The target was a nucleic acid-binding domain protein from Actinomycetaceae.

Target sequence: MTAGRRELSGTVTAITYPGLGSSPVLRMSMRTEDGTVTLAFLGRRDIHCIEVGSSLRVRGILAGRRGAAILYNPDYTVTPRGKDDG

Starting minibinder: SEEEEREENAIISRVFNEVMGELIDEIEARPPESPAELRRMLNKIVRRKLPKRPRVRRTLRREFREAAEDLVIALFLAN

All structures and binding outcomes here were computed, and none was measured.

## Mutant 1: N9S/I73D

Binder Asn9, in helix 1, lay against target Pro24 and Gly43, and binder Ile73, in helix 3, against target Gly64 and Arg65. With N9S/I73D, predicted binding got much worse. The complex could not be modelled reliably, leaving the cause unclear, and the starting design was kept.

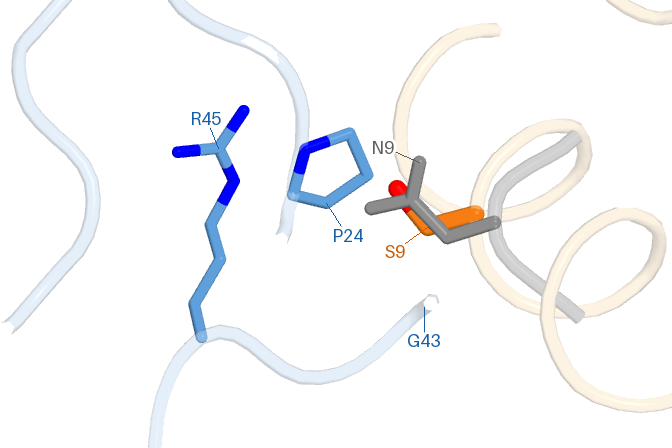
N9S near target Pro24, Gly43 and Arg45, with the old side chain gray, the new one orange and target residues blue. Only one of the repeated predictions is pictured each time, with dashes for its possible hydrogen bonds; the discussion ignores those that don't recur across predictions.

## Mutant 2: I24R/A74R

Binder Ile24 touched target Ile61, and binder Ala74 touched target Ala3 and Ala63. I24R/A74R made the binder bind no differently in the prediction and was not kept. Arg74 hydrogen-bonded to the target backbone at Ala63 and Gly64. Arg24 approached the like-charged target Arg5, which lost its salt bridge to binder Asp25, so gains and losses may have cancelled.

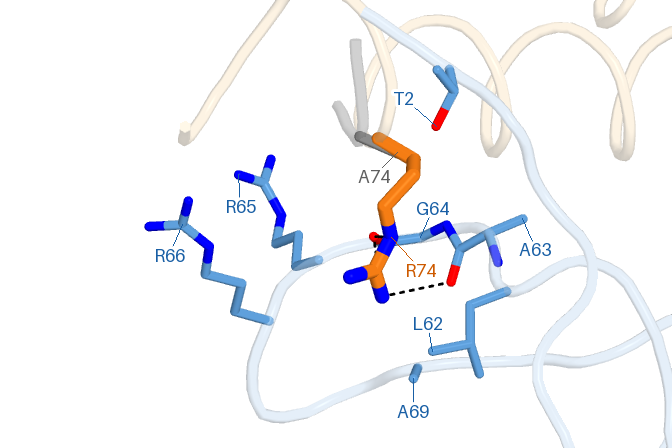
A74R near target Leu62, Ala63 and Gly64.

## Mutant 3: D70F/I73D

Binder Asp70 contacted target Ile70 and Tyr72 and shared a backbone hydrogen bond with target Gly64, which binder Ile73 also touched. D70F/I73D greatly boosted predicted affinity, giving the new best design so far. Phe70 kept the backbone bond and rested against target Ala63, Gly64 and Ile70, while Asp73 lay against target Arg65. Removing a charge from a largely nonpolar patch plausibly helped, as might placing an acid beside arginine, but the substitutions were not separated.

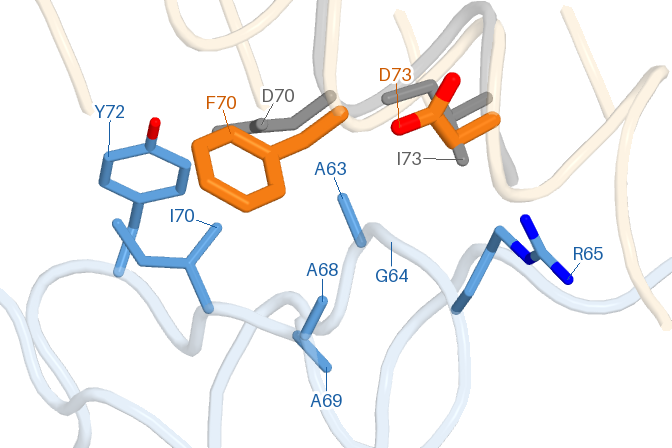
D70F/I73D near target Ala63, Gly64, Arg65 and Ile70.

## Mutant 4: N9T/L71I

Binder Asn9 touched target Pro24 and Gly43, and binder Leu71 touched target Ala63. For this binder, N9T/L71I was predicted to hinder binding severely and was dropped. Thr9 reached only target Gly43, and Ile71 merely grazed the target. Both new side chains branch near the backbone, which may have suited these helical sites poorly.

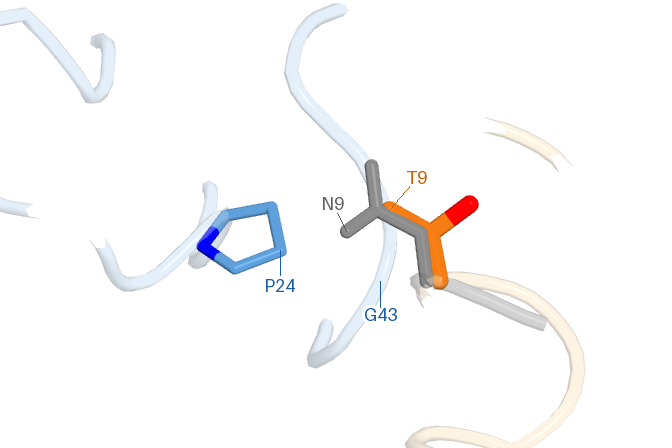
N9T near target Pro24 and Gly43.

## Mutant 5: T59V/A78P

Binder Thr59, in helix 3, brushed target Ser23 and Pro24, and binder Ala78, in the terminal loop, brushed target Arg65. With T59V/A78P, predicted binding got better, and this became the best design so far. Val59 settled against target Pro24, while Pro78 remained peripheral. Exchanging a hydroxyl for a methyl probably suited the nonpolar proline ring, though A78P may have contributed.

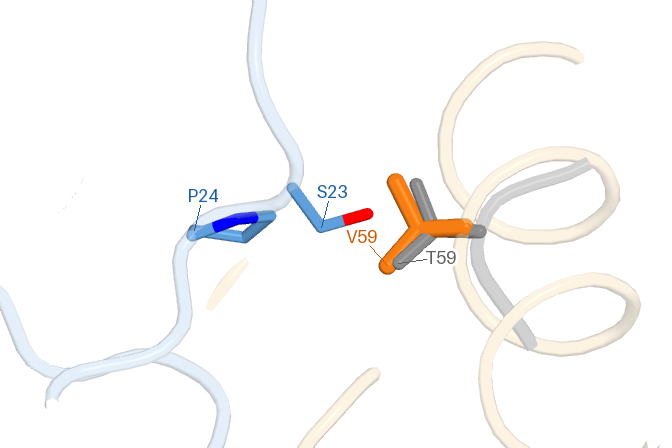
T59V near target Ser23 and Pro24.

## Mutant 6: F16M/E66F

Binder Phe16 rested on target Leu42 and Tyr72, and binder Glu66 formed a salt bridge with target Arg27. F16M/E66F was predicted to make the binder bind much worse and was dropped. No dependable complex emerged. Flexible methionine may have been a poor replacement for a flat ring on this hydrophobic patch.

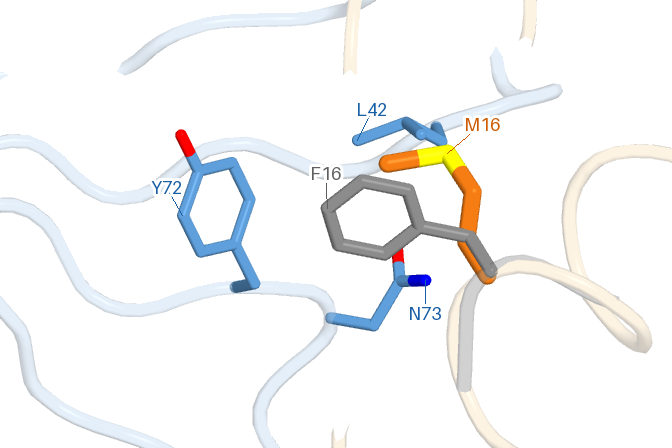
F16M, laid onto the earlier design's pose, near target Leu42 and Tyr72.

## Mutant 7: G21M/I24K

The backbone of binder Gly21 hydrogen-bonded to target Arg5, and binder Ile24 touched target Gly4 and Ile61. G21M/I24K badly compromised predicted affinity and was discarded. Met21 made no lasting contact, and Lys24 retained only target Ile61. Binder Met20 left Ile61, and binder Asp25 lost its salt bridge to Arg5, suggesting that this end of helix 1 was disturbed.

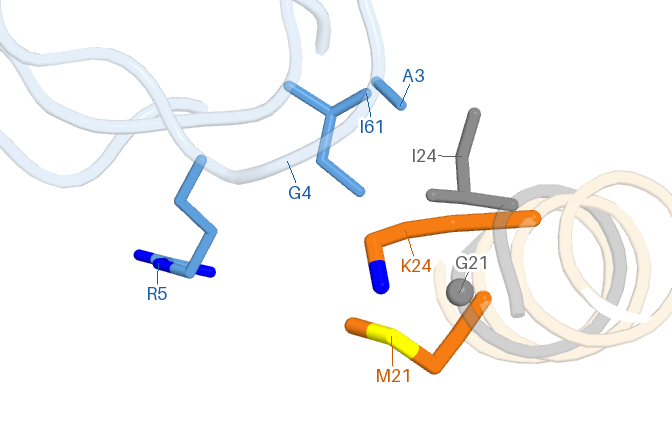
G21M/I24K near target Gly4, Arg5 and Ile61.

## Mutant 8: N9D/S13T

Binder Asn9 touched target Pro24 and Gly43, and binder Ser13 hydrogen-bonded to the backbone of target Leu42. N9D/S13T was binding-neutral in the model and was not adopted. Both sets of contacts survived, probably because aspartate kept asparagine's shape and threonine kept serine's hydroxyl.

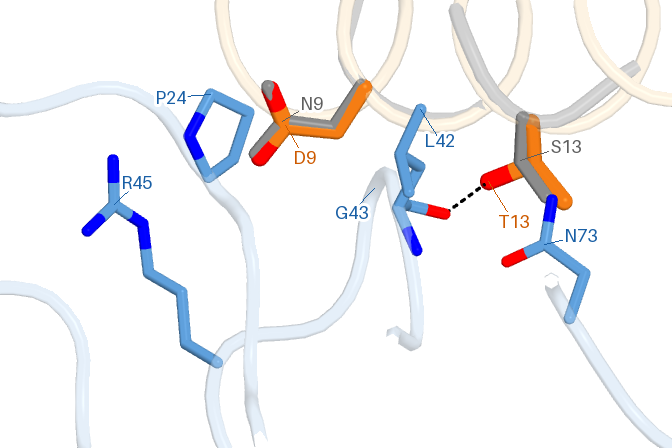
N9D/S13T near target Pro24, Leu42 and Gly43.

## Mutant 9: E66F/F70L

Binder Glu66 paired with target Arg27, and binder Phe70 covered target Ala63, Gly64, Ala69 and Ile70. With E66F/F70L, predicted binding stayed about where it was, and neither was kept. Phe66 met target Ile70, and Leu70 preserved the backbone bond and most of the packing. Nonpolar contact may have offset the lost salt bridges to target Arg27. Tolerance of E66F here pointed to F16M as the likelier problem in mutant 6.

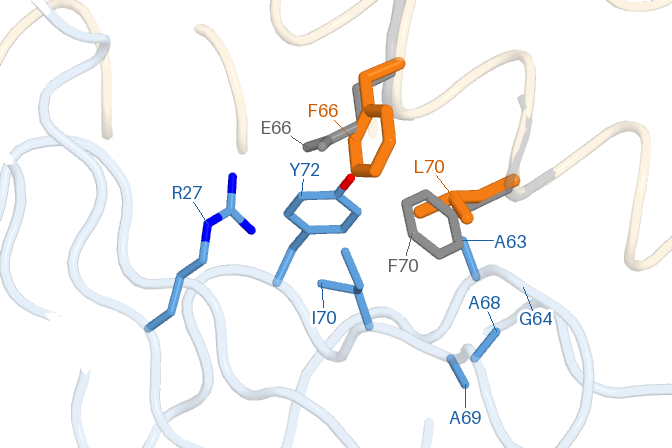
E66F/F70L near target Arg27, Gly64, Ile70 and Tyr72.

## Mutant 10: V59L/E63Q

Binder Val59 touched target Pro24, while binder Glu63 contacted target Ser23, Val25 and Leu42 and paired with Arg27. V59L/E63Q made little difference to modelled binding and was not kept. Leu59 reached target Ser23 and Pro24, and Gln63 hydrogen-bonded to target Arg27, suggesting that a neutral polar group could replace the charge.

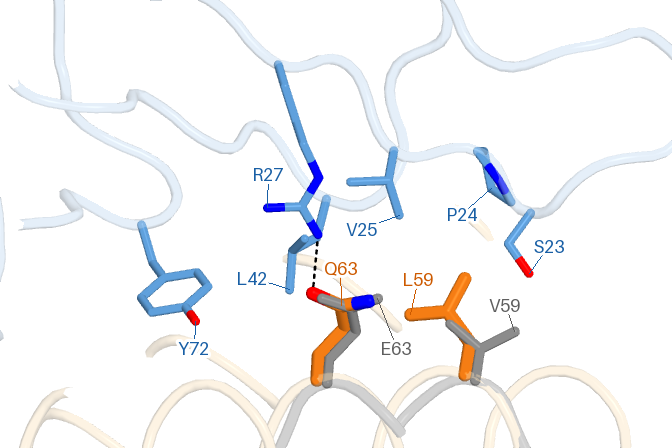
V59L/E63Q near target Ser23, Pro24 and Arg27.

## Mutant 11: E63I/F70T

Binder Glu63 made polar bonds to target Ser23 and Arg27, and binder Phe70 shared a backbone bond with target Gly64. E63I/F70T sharply compromised predicted affinity and was dropped. All these bonds disappeared, leaving Ile63 on target Leu42 and Thr70 on target Ala63. Isoleucine's side chain cannot hydrogen-bond, and branched threonine may have fitted the helix poorly; either could have been responsible.

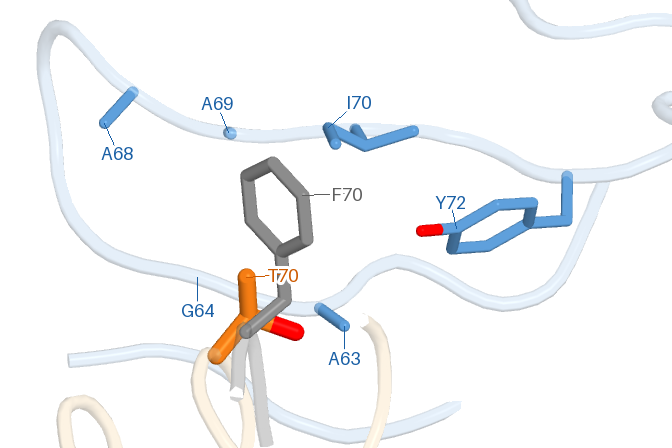
F70T near target Ala63, Gly64 and Ile70.

## Mutant 12: I24Q/E66H

Binder Ile24 touched target Gly4 and Ile61, and binder Glu66 paired with target Arg27. I24Q/E66H was predicted to hinder binding and was not kept. Gln24 lay against target Arg5 and Ile61, while His66 lost the salt bridge and only skimmed target Tyr72. Binder Met20 again left target Ile61, so poorer hydrophobic cover may have contributed.

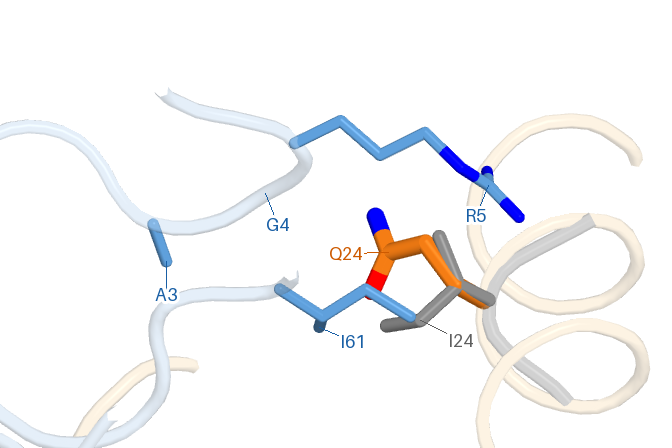
I24Q near target Gly4, Arg5 and Ile61.

## Mutant 13: M20V/L75R

Binder Met20 rested on target Ile61, and binder Leu75 grazed target Ala3. With M20V/L75R, predicted binding got worse, and both were dropped. Val20 still touched target Ile61, and Arg75 only brushed the target's N-terminus. Binder Gly21 and Ile24 lost target Arg5 and Gly4, respectively, perhaps because the shorter valine altered how helix 1 sat.

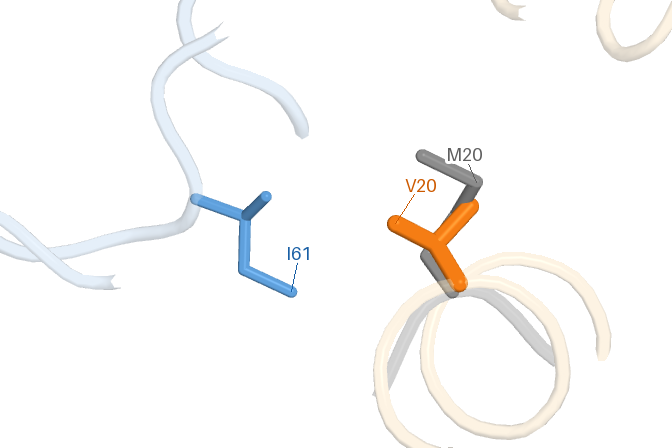
M20V near target Ile61.

## Mutant 14: I24F/L77N

Binder Ile24 touched target Gly4 and Ile61, and binder Leu77, in the terminal loop, lay along target Arg65. I24F/L77N made the binder bind much worse in the prediction and was discarded. Phe24 met target Ala3 and Ile61, but binder Met20 lost Ile61, and Asn77 hardly reached target Arg65. Packing seemed to suffer at both sites.

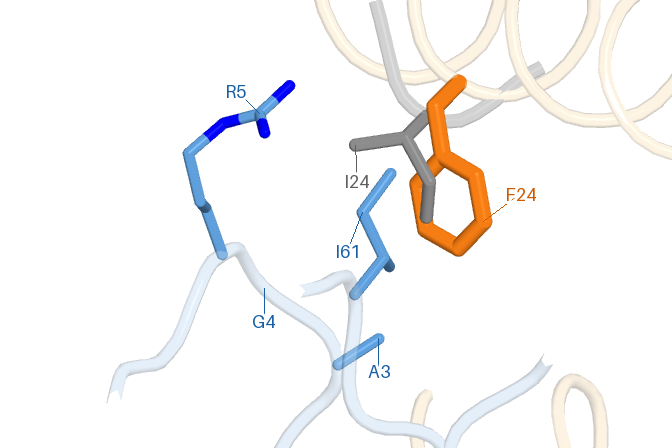
I24F near target Ala3, Gly4 and Ile61.

## Mutant 15: N17Y/A74H

Binder Asn17 hydrogen-bonded to target Asn73, and binder Ala74 touched target Thr2 and Gly64. N17Y/A74H heavily compromised predicted affinity and was dropped. The binder's placement was too uncertain to assign contacts. Tyrosine may have disrupted the asparagine pairing, while size alone was a weak explanation at position 74, where arginine had been tolerated.

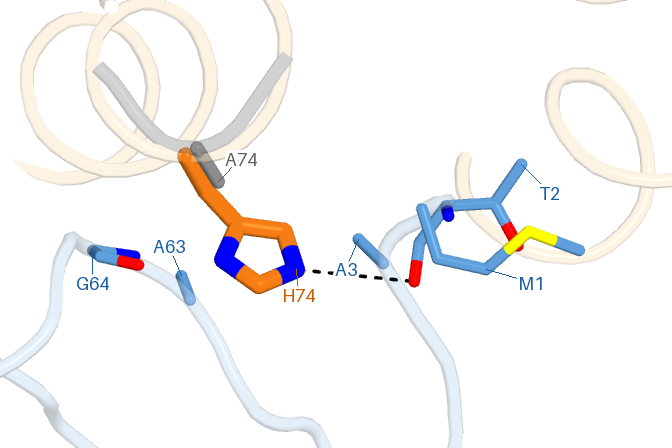
A74H near target Thr2, Ala63 and Gly64.

## Mutant 16: F16Y/R55L

Binder Phe16 rested on target Leu42 and Tyr72, and binder Arg55 sat near the like-charged target Arg45. F16Y/R55L was predicted to hinder binding severely and was discarded. No reliable arrangement was found, despite the removal of a potential repulsion. The added hydroxyl may have suited the hydrophobic patch poorly, though R55L was not tested separately.

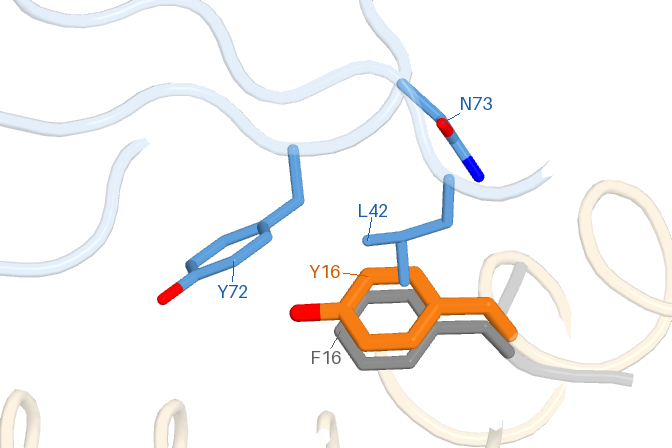
F16Y near target Leu42, Tyr72 and Asn73.

## Mutant 17: F16E/D25H

Binder Phe16 covered target Leu42 and Tyr72, and binder Asp25 paired with target Arg5. With F16E/D25H, predicted binding got much worse, and both were dropped. The model gave no trustworthy complex. Burying a charge against leucine was probably costly, and histidine could not be expected to keep the salt bridge.

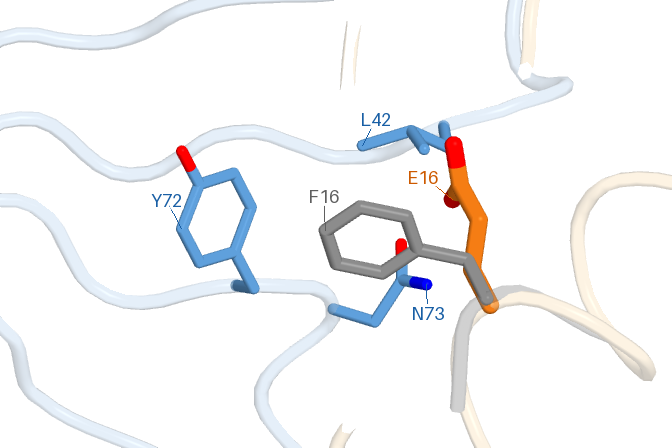
F16E, laid onto the earlier design's pose, near target Leu42 and Tyr72.

## Mutant 18: N9D/F70N

Binder Asn9 touched target Pro24 and Gly43, and binder Phe70 covered the patch around target Gly64. N9D/F70N left modelled binding about the same and was not adopted. Asp9 kept its contacts. Asn70 preserved the backbone bond, touched target Ala63 and Ile70, and hydrogen-bonded to target Tyr72, so an aromatic ring appeared unnecessary here.

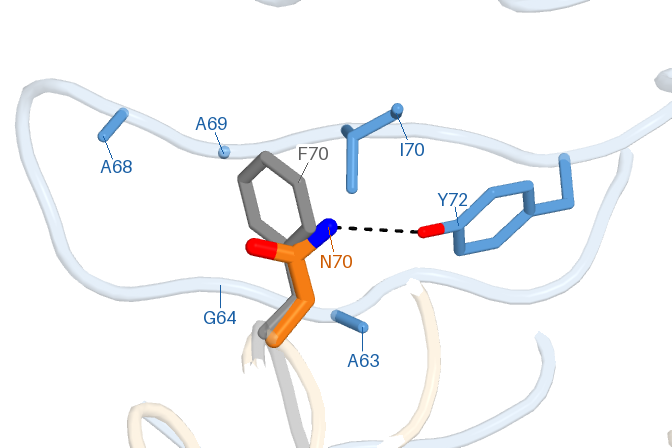
F70N near target Ala63, Gly64, Ile70 and Tyr72.

## Mutant 19: E5D/R62E

Binder Glu5 paired with target Arg45, and binder Arg62 hydrogen-bonded to target Ser23. E5D/R62E spared predicted affinity but was not kept. The shorter Asp5 lost steady contact, while Glu62 still bonded to target Ser23. The salt bridge seemed dispensable, and the serine accepted a partner of either charge.

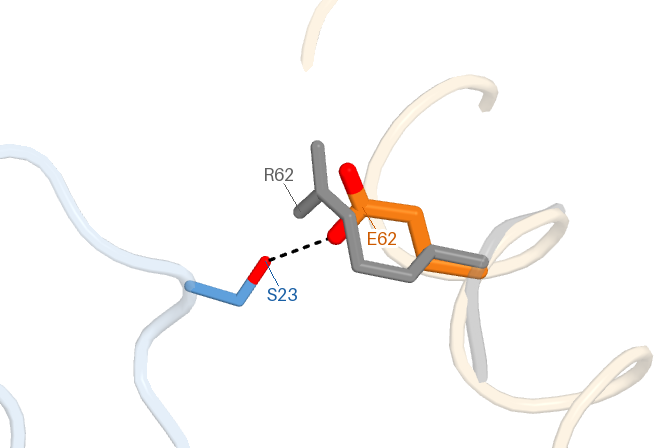
R62E near target Ser23.

## What the predictions favored

The best design overall was mutant 5, carrying T59V/D70F/I73D/A78P. It had a confidently modelled interface and was predicted to bind far better than the starting design.

Final sequence: SEEEEREENAIISRVFNEVMGELIDEIEARPPESPAELRRMLNKIVRRKLPKRPRVRRVLRREFREAAEFLVDALFLPN

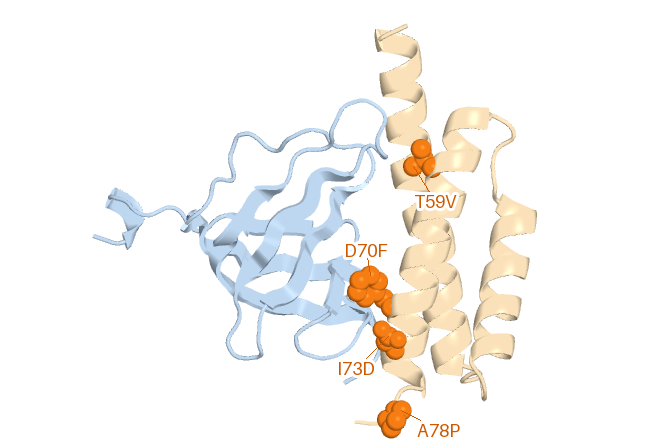
The final complex, with the target pale blue, the binder pale orange and side chains that differ from the start as orange spheres.

Substitutions came in pairs, so single-site preferences remained inferences. In binder helix 1, the predictions favored Phe16 on target Leu42 and Tyr72, Met20 and Ile24 on target Ile61, and Asn17 against target Asn73. They also favored asparagine or aspartate at binder position 9 and a small hydroxyl side chain at 13.

In binder helix 3, they favored valine or leucine at 59 against target Pro24, glutamate or glutamine at 63 facing target Arg27, and Asp73 beside target Arg65. Binder position 70 accepted phenylalanine, leucine or asparagine, all uncharged and all keeping the backbone bond to target Gly64.

The predictions argued against replacing binder Phe16, loosening the cover of target Ile61, or using serine or threonine at binder position 9. Side chains branched near the backbone at binder positions 63, 70 and 71 were also disfavored.